Client: My target is glycerol-3-phosphatase from Maricaulis, or possibly one domain of it: MRLDCEAVLFDMDGVLVNSNPAIEASWKAWCEVNGIDFAQMQPRLHGRKAVEVIRAFKPEADIEAEWQILIDQEMAMVGLTEPLPGAKDMLSALPEARWTIVTSAPLELARARLDAAGLPHPRLWVSARDVQRGKPAPDAFLLGAERLGHTPQDCLVIEDSRAGIEAALAGGFRSIMVGPDSETDPGASLRVLDLSGLTLFAGASGTLALATR

The starting binder is a nanobody: QVQLQESGGGLVQAGGSLRLSCATSTHLSNLNAVAWFRQAPGKEREFVAVLFSKVGYTDYANSVKNRFTISRDNAKNTVYLQMNSLKPEDTAVYYCAALSRNLRVRNPDTYDNWGQGTQVTVSS

Computed backbone of the complex, before any changes:
Amino acid sequence: MRLDCEAVLFDMDGVLVNSNPAIEASWKAWCEVNGIDFAQMQPRLHGRKAVEVIRAFKPEADIEAEWQILIDQEMAMVGLTEPLPGAKDMLSALPEARWTIVTSAPLELARARLDAAGLPHPRLWVSARDVQRGKPAPDAFLLGAERLGHTPQDCLVIEDSRAGIEAALAGGFRSIMVGPDSETDPGASLRVLDLSGLTLFAGASGTLALATR
Amino acid sequence: QVQLQESGGGLVQAGGSLRLSCATSTHLSNLNAVAWFRQAPGKEREFVAVLFSKVGYTDYANSVKNRFTISRDNAKNTVYLQMNSLKPEDTAVYYCAALSRNLRVRNPDTYDNWGQGTQVTVSS
Repeated sequence: MRLDCEAVLFDMDGVLVNSNPAIEASWKAWCEVNGIDFAQMQPRLHGRKAVEVIRAFKPEADIEAEWQILIDQEMAMVGLTEPLPGAKDMLSALPEARWTIVTSAPLELARARLDAAGLPHPRLWVSARDVQRGKPAPDAFLLGAERLGHTPQDCLVIEDSRAGIEAALAGGFRSIMVGPDSETDPGASLRVLDLSGLTLFAGASGTLALATR
Repeated sequence: QVQLQESGGGLVQAGGSLRLSCATSTHLSNLNAVAWFRQAPGKEREFVAVLFSKVGYTDYANSVKNRFTISRDNAKNTVYLQMNSLKPEDTAVYYCAALSRNLRVRNPDTYDNWGQGTQVTVSS
């Protein structure tokens, strides 16, 4: 199956990098300190902005202070980050103007994760502080398309989370879901295990395409 | 330059235990990570365990998980590797390494400083 586009919007965590050990360790520690059952939080975590999760589980908190604690813990463990299969080859092959990263993480942490994974940085970002509403609202992907100068219909979203694919659908984007079949797919156009399952066609005259191998 | 000194290696029977020590010349909070690697004859240096010095979190290679424990004593600027349920395939020179940057902790090429190594031999 082949999907033509002018630009690609990548989620970072679970698509380009595996950062789950540090994310999970940080939230487990936060839950223990706060008397929250991590098993109750875990299904609501994936793809979501940390401030929205904090607000849901500890609404009386100083949200910014709690978020900073999590950021500091994750930054200290950023060396656990590994690139996911196919990520380096895909980003290296894409024209620089034709892709961006749209992440629920704050920018400093996102940049550190790419550096730890040895992956190229995009010219333009969308990060947690750029939008008020996180995934599954479409705001971050809409901003990413706008910053690249393209309509949602001309972009492909690559995501690993249910909330992220829901955000793409809500914004009118076609999407590719990556990851194991255990994650619920709310209606992606294509599903692969990781980026090594895709072939990029990137002609000099302009239209990109991603196809299953 | 950070100096690292391993000790505690030796000969042990299969199923036995050893504790390795890695003394550092600086406070552990000045380092991002302290890790153990090992090298068997004719093989590449492989990751064993890491301690993130500032937050105290640890991670392990799958081959040693639940048998080895990395820990620290901040007052002595020392990181330990407790090795339990040792197998002949654990026989190697064990190296301590330190990393002050936020780079891939499982890749030996990222580490700034290394100890001289200590031999662990596990007999059948």

Where does it sit?

Consultant: Mainly along target residues M75 to P83, where a helix runs into a loop, with P21, A25 and A29 nearby. Every structure and change in binding here is computed, not measured. Numbering is sequential along each chain, with no antibody scheme.

Client: What does the binder mutation N102D do to the interaction?

Consultant: It is predicted to loosen it greatly. N102, in CDR3, rests against target V78, whereas the aspartate variant has no reliable placement. A charge may be costly beside that nonpolar side chain. The starting design remains the current lead.

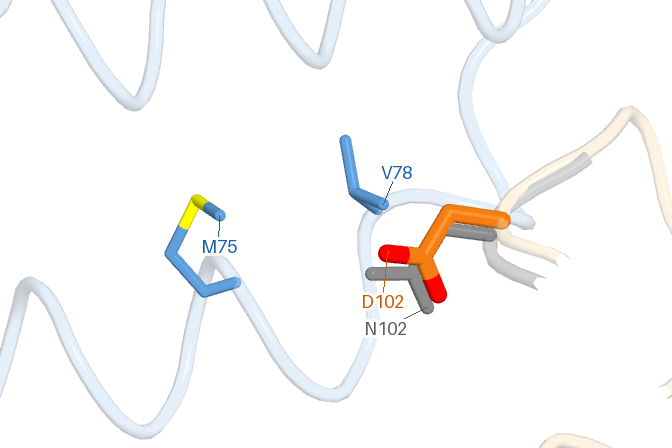
N102D near target M75 and V78, with the old side chain gray, the new one orange and target residues blue. Throughout, dashed lines are the polar contacts of just the one model drawn; a bond that most other predictions lack is treated as absent in the text.

Client: Tell me plainly whether L103A helps or harms binding.

Consultant: It helps, by prediction, and is carried forward. Both side chains at this CDR3 position only graze target G79, so their own contacts don't explain the gain.

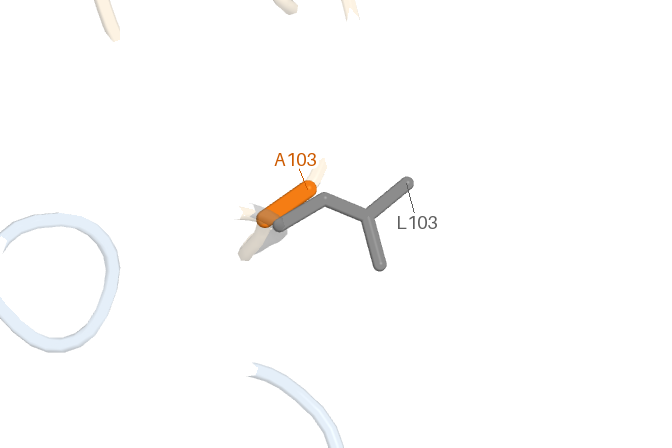
L103A, with no target residue close enough to draw.

Client: How does F52L alter recognition of the target?

Consultant: Predicted recognition worsens, so F52 stays. This CDR2 ring covers target M77, G79 and L80. Leucine loses G79, and although binder V105 picks up target L80, the smaller side chain probably fills the space less well.

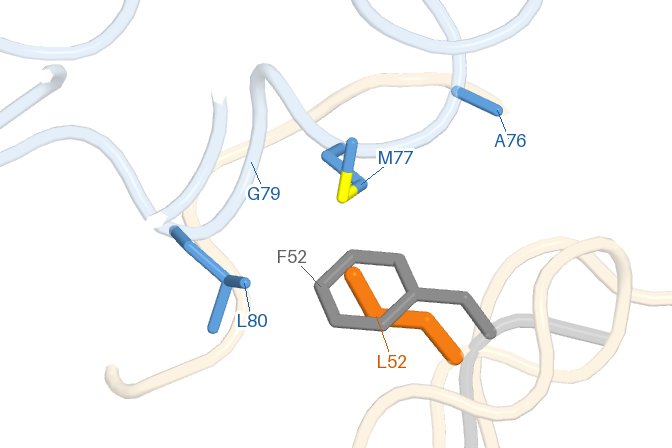
F52L beside target M77, G79 and L80.

Client: Does R104I leave the predicted affinity intact?

Consultant: No, computed affinity drops sharply. In the current lead, R104 of CDR3 forms a salt bridge with target E82 and leans on P83 and A116. Isoleucine cannot pair with a charge, which may be why no convincing complex emerges.

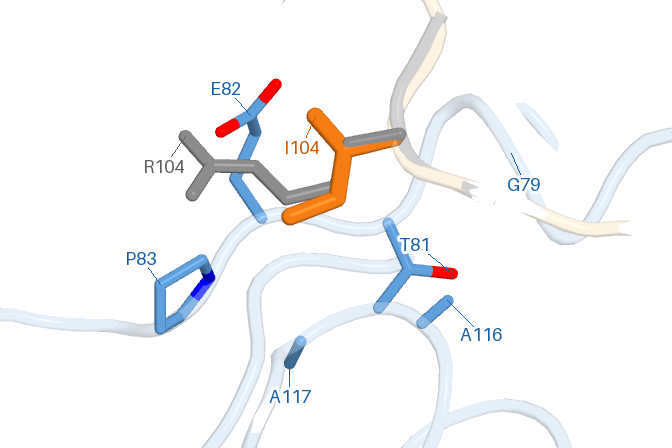
R104I laid onto the earlier design's pose, near target E82, P83 and A116.

Client: What does F52W do to the interaction?

Consultant: It loosens the modelled interaction severely. Phenylalanine's fit against target M77, G79 and L80 gives way to an uncertain placement, suggesting that the double ring is too bulky.

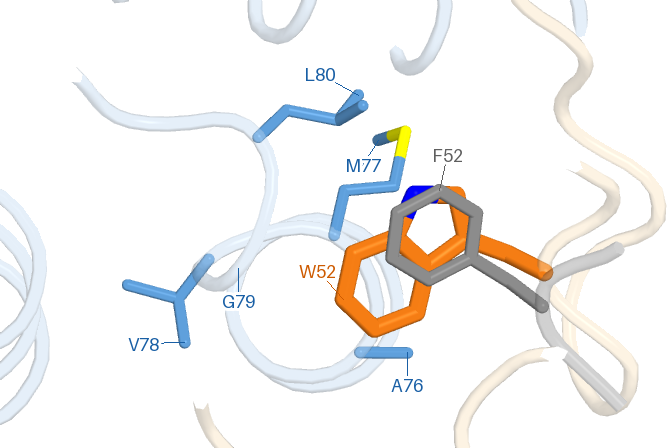
F52W with target residues A76 through L80.

Client: Does F52Y help or harm?

Consultant: It harms predicted binding badly, leaving no dependable pose. Tyrosine adds only a hydroxyl to the ring lying on target M77, G79 and L80. That group may lack room or a hydrogen-bond partner.

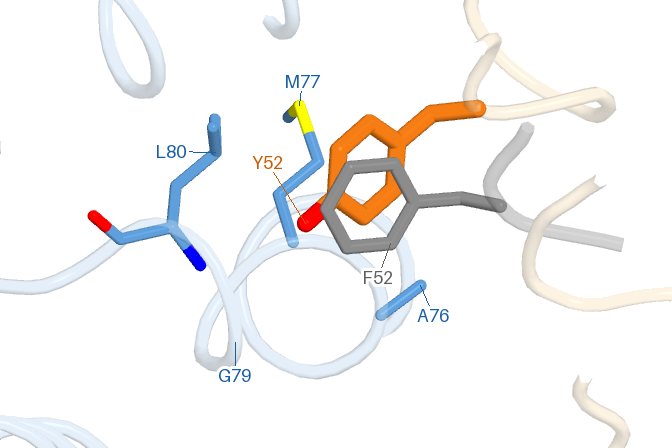
F52Y next to target M77, G79 and L80.

Client: How does V55T affect recognition?

Consultant: Recognition is essentially unchanged in the prediction, and the current lead keeps valine. Both residues at this CDR2 position touch target M77. Threonine has nearly valine's shape, which seems to matter more here than polarity.

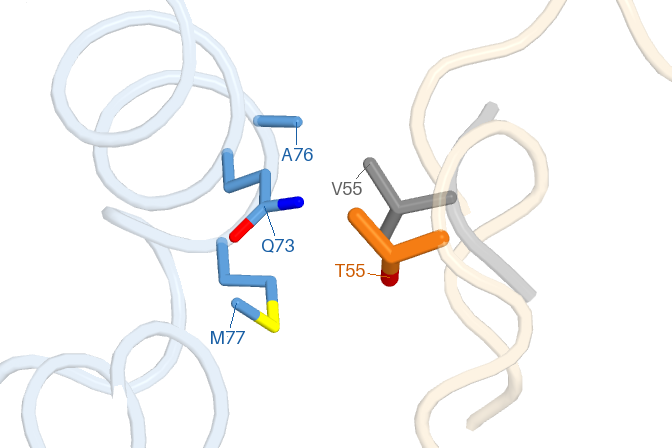
V55T near target Q73, A76 and M77.

Client: Is affinity expected to survive R104L?

Consultant: No, predicted affinity falls steeply, and the binder's position becomes unclear. Leucine might suit target P83 and A116, but like isoleucine it offers E82 no charge. Hydrophobic bulk apparently cannot replace arginine.

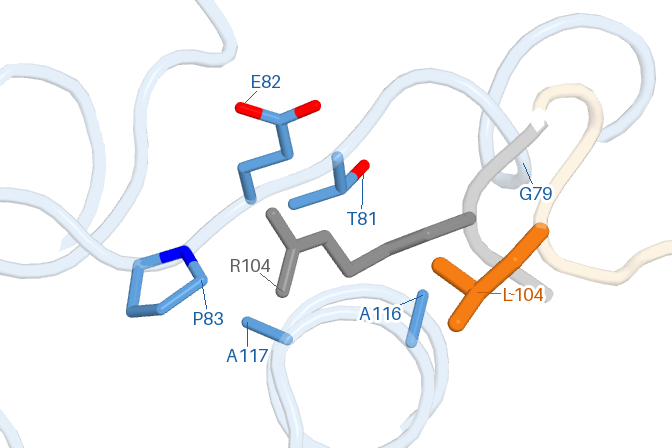
R104L beside target E82, P83 and A116.

Client: Say what V55I does to the interaction.

Consultant: It is expected to loosen it. Isoleucine meets target M77 as valine does, so the contacts give no clear cause. Since threonine is tolerated, the extra carbon may crowd the spot.

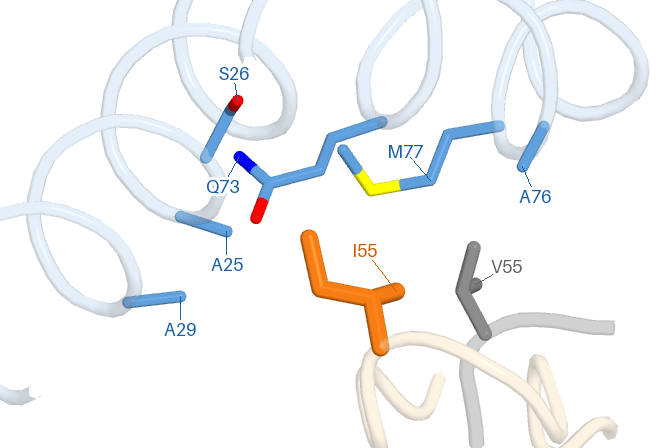
V55I among target A25, A29, A76 and M77.

Client: Is Y57F a help or a harm?

Consultant: Neither, really; predicted binding is about level, and Y57 stays for this round. Either ring at this CDR2 position contacts target A25, M77 and L80, so the hydroxyl appears to add little.

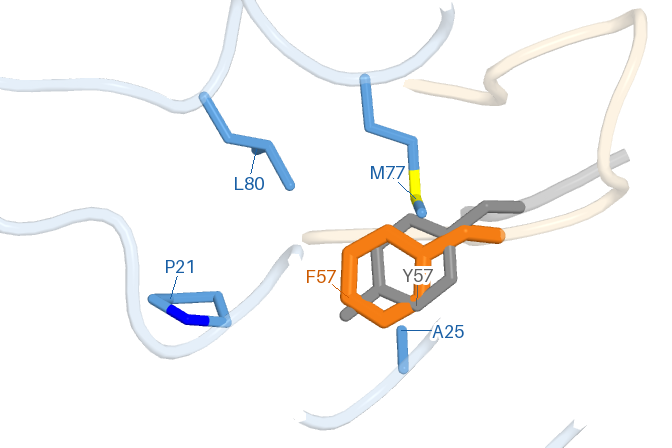
Y57F with target A25, M77 and L80.

Client: How does recognition respond to V105L?

Consultant: It worsens greatly in the prediction. V105, in CDR3, sits against target G79, and their backbones share a hydrogen bond. The leucine variant cannot be placed with confidence. Valine's compact, beta-branched shape may hold the backbone where that bond can form.

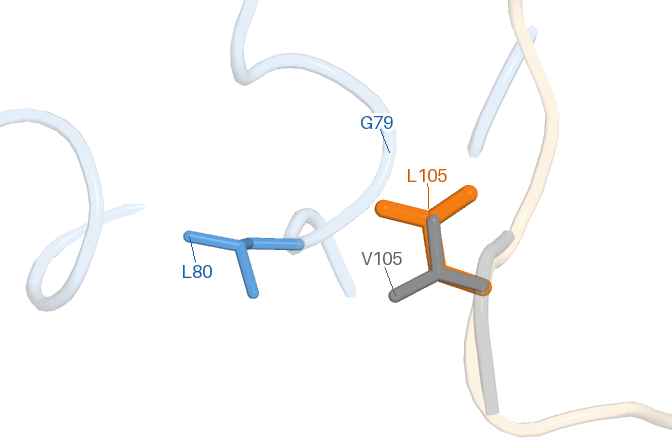
V105L laid onto the earlier design's pose, by target G79 and L80.

Client: Does N102W preserve the computed affinity?

Consultant: No, a large drop is predicted. Asparagine fits against target V78, while tryptophan yields no trustworthy pose. Together with aspartate, this suggests the position tolerates neither bulk nor negative charge.

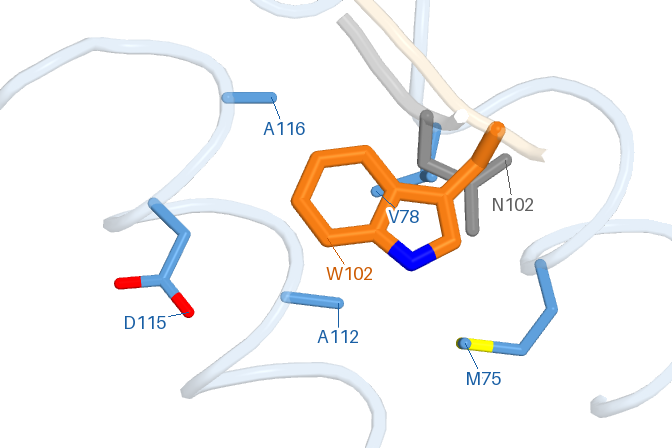
N102W near target M75, V78, D115 and A116.

Client: What happens to the interaction with A103S?

Consultant: The modelled interaction loosens, so alanine stays. Serine likewise just brushes target G79, but contacts shift elsewhere. Binder F52 gains target A76 and binder V55 gains target Q73, while binder N102 leaves target V78 and binder R104 loses its salt bridge to target E82. Those CDR3 losses plausibly outweigh the gains.

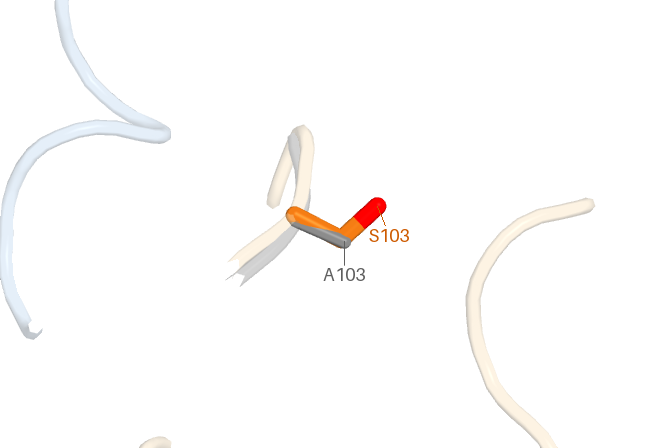
A103S, with the old binder laid onto the new pose and no target residue near enough to draw.

Client: Plainly, does F52T help or harm?

Consultant: It does great harm to predicted binding, and no credible pose remains. Small, polar threonine presumably cannot cover target M77, G79 and L80 as the ring does.

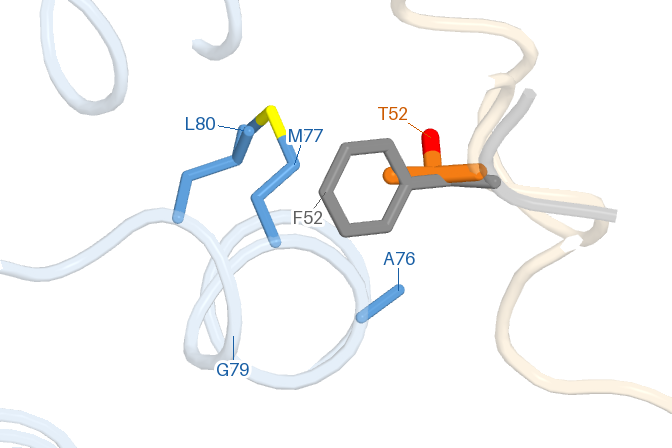
F52T alongside target M77, G79 and L80.

Client: How does N32I change recognition?

Consultant: Computed recognition stays much the same, and the mutation is not kept. Either residue at this CDR1 position hardly reaches target A76, so it probably lies too far out to matter much.

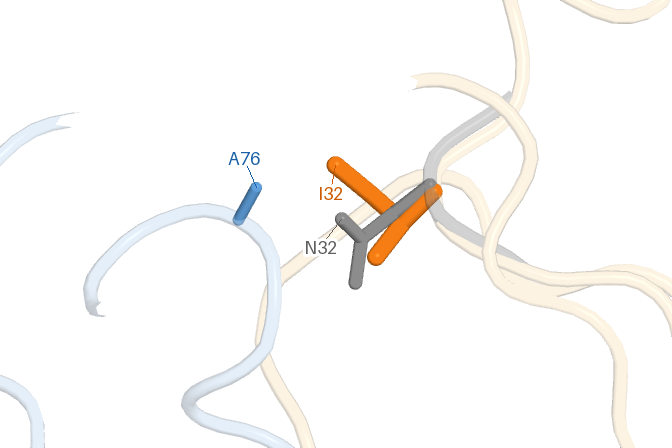
N32I near target A76.

Client: Does D59Y leave the expected affinity as it is?

Consultant: No, predicted affinity actually increases, making this the current lead. Aspartate at this CDR2 position touches target L80, while tyrosine also reaches P21, and its ring likely suits those nonpolar residues better. In CDR3, V105 gains contact with target L80, and R106 gains a hydrogen bond to that residue's backbone and a salt bridge with target E82. Some of the benefit may therefore be indirect.

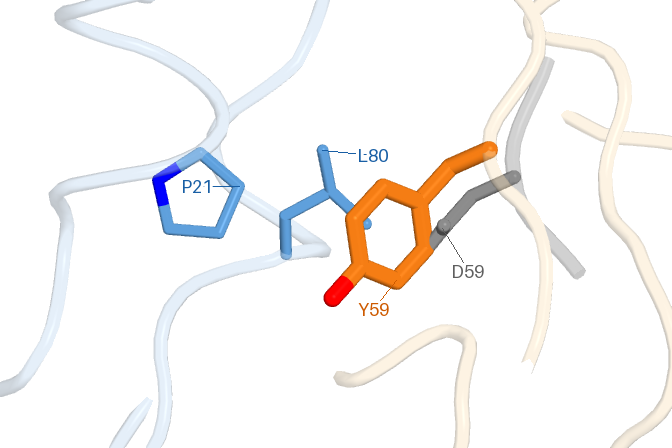
D59Y beside target P21 and L80.

Client: Say what Y57M does to the interaction.

Consultant: It is predicted to tighten it, and the mutation is kept. Tyrosine lies against target A25, M77 and L80; methionine keeps A25 and M77 but trades L80 for A29. A flexible nonpolar chain may follow the helix's alanine face better than a rigid ring.

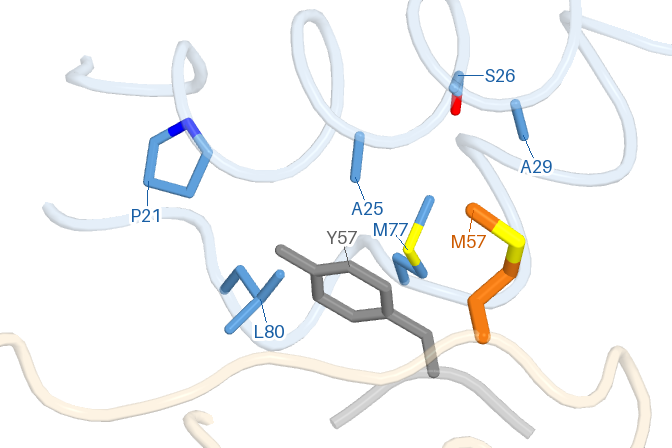
Y57M among target A25, A29, M77 and L80.

Client: Which design comes out best overall?

Consultant: The one carrying L103A, D59Y and Y57M. It is predicted to bind far better than the start, with a confidently modelled interface: QVQLQESGGGLVQAGGSLRLSCATSTHLSNLNAVAWFRQAPGKEREFVAVLFSKVGMTYYANSVKNRFTISRDNAKNTVYLQMNSLKPEDTAVYYCAALSRNARVRNPDTYDNWGQGTQVTVSS

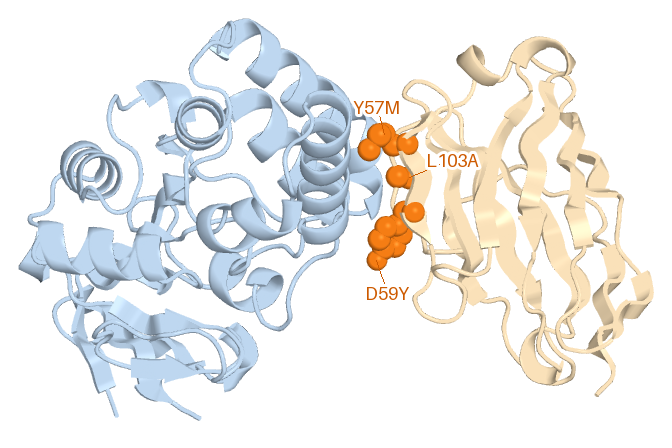
The whole final complex, target pale blue and binder pale orange, with side chains that differ from the start as orange spheres.

Client: So what does this target want from a binder?

Consultant: The predictions favor well-fitted nonpolar side chains in CDR2. Phenylalanine at 52, over target M77 and L80, beats every smaller, larger or more polar replacement tried. Methionine at 57 suits target A25 and A29, and tyrosine at 59 spans target P21 and L80. Position 55 prefers something compact, valine or threonine, to isoleucine.

In CDR3, they favor small, neutral asparagine at 102 against target V78, alanine at 103 over leucine or serine, and valine at 105 with its backbone bond to target G79. Arginine at 104 pairs with target E82. Binder R106 bonds to the backbone of target L80 in the final model, though no round tests it directly. The changes to avoid most are swapping R104 for a hydrophobic residue, putting negative charge or bulk at 102, lengthening V105, and making F52 larger or polar.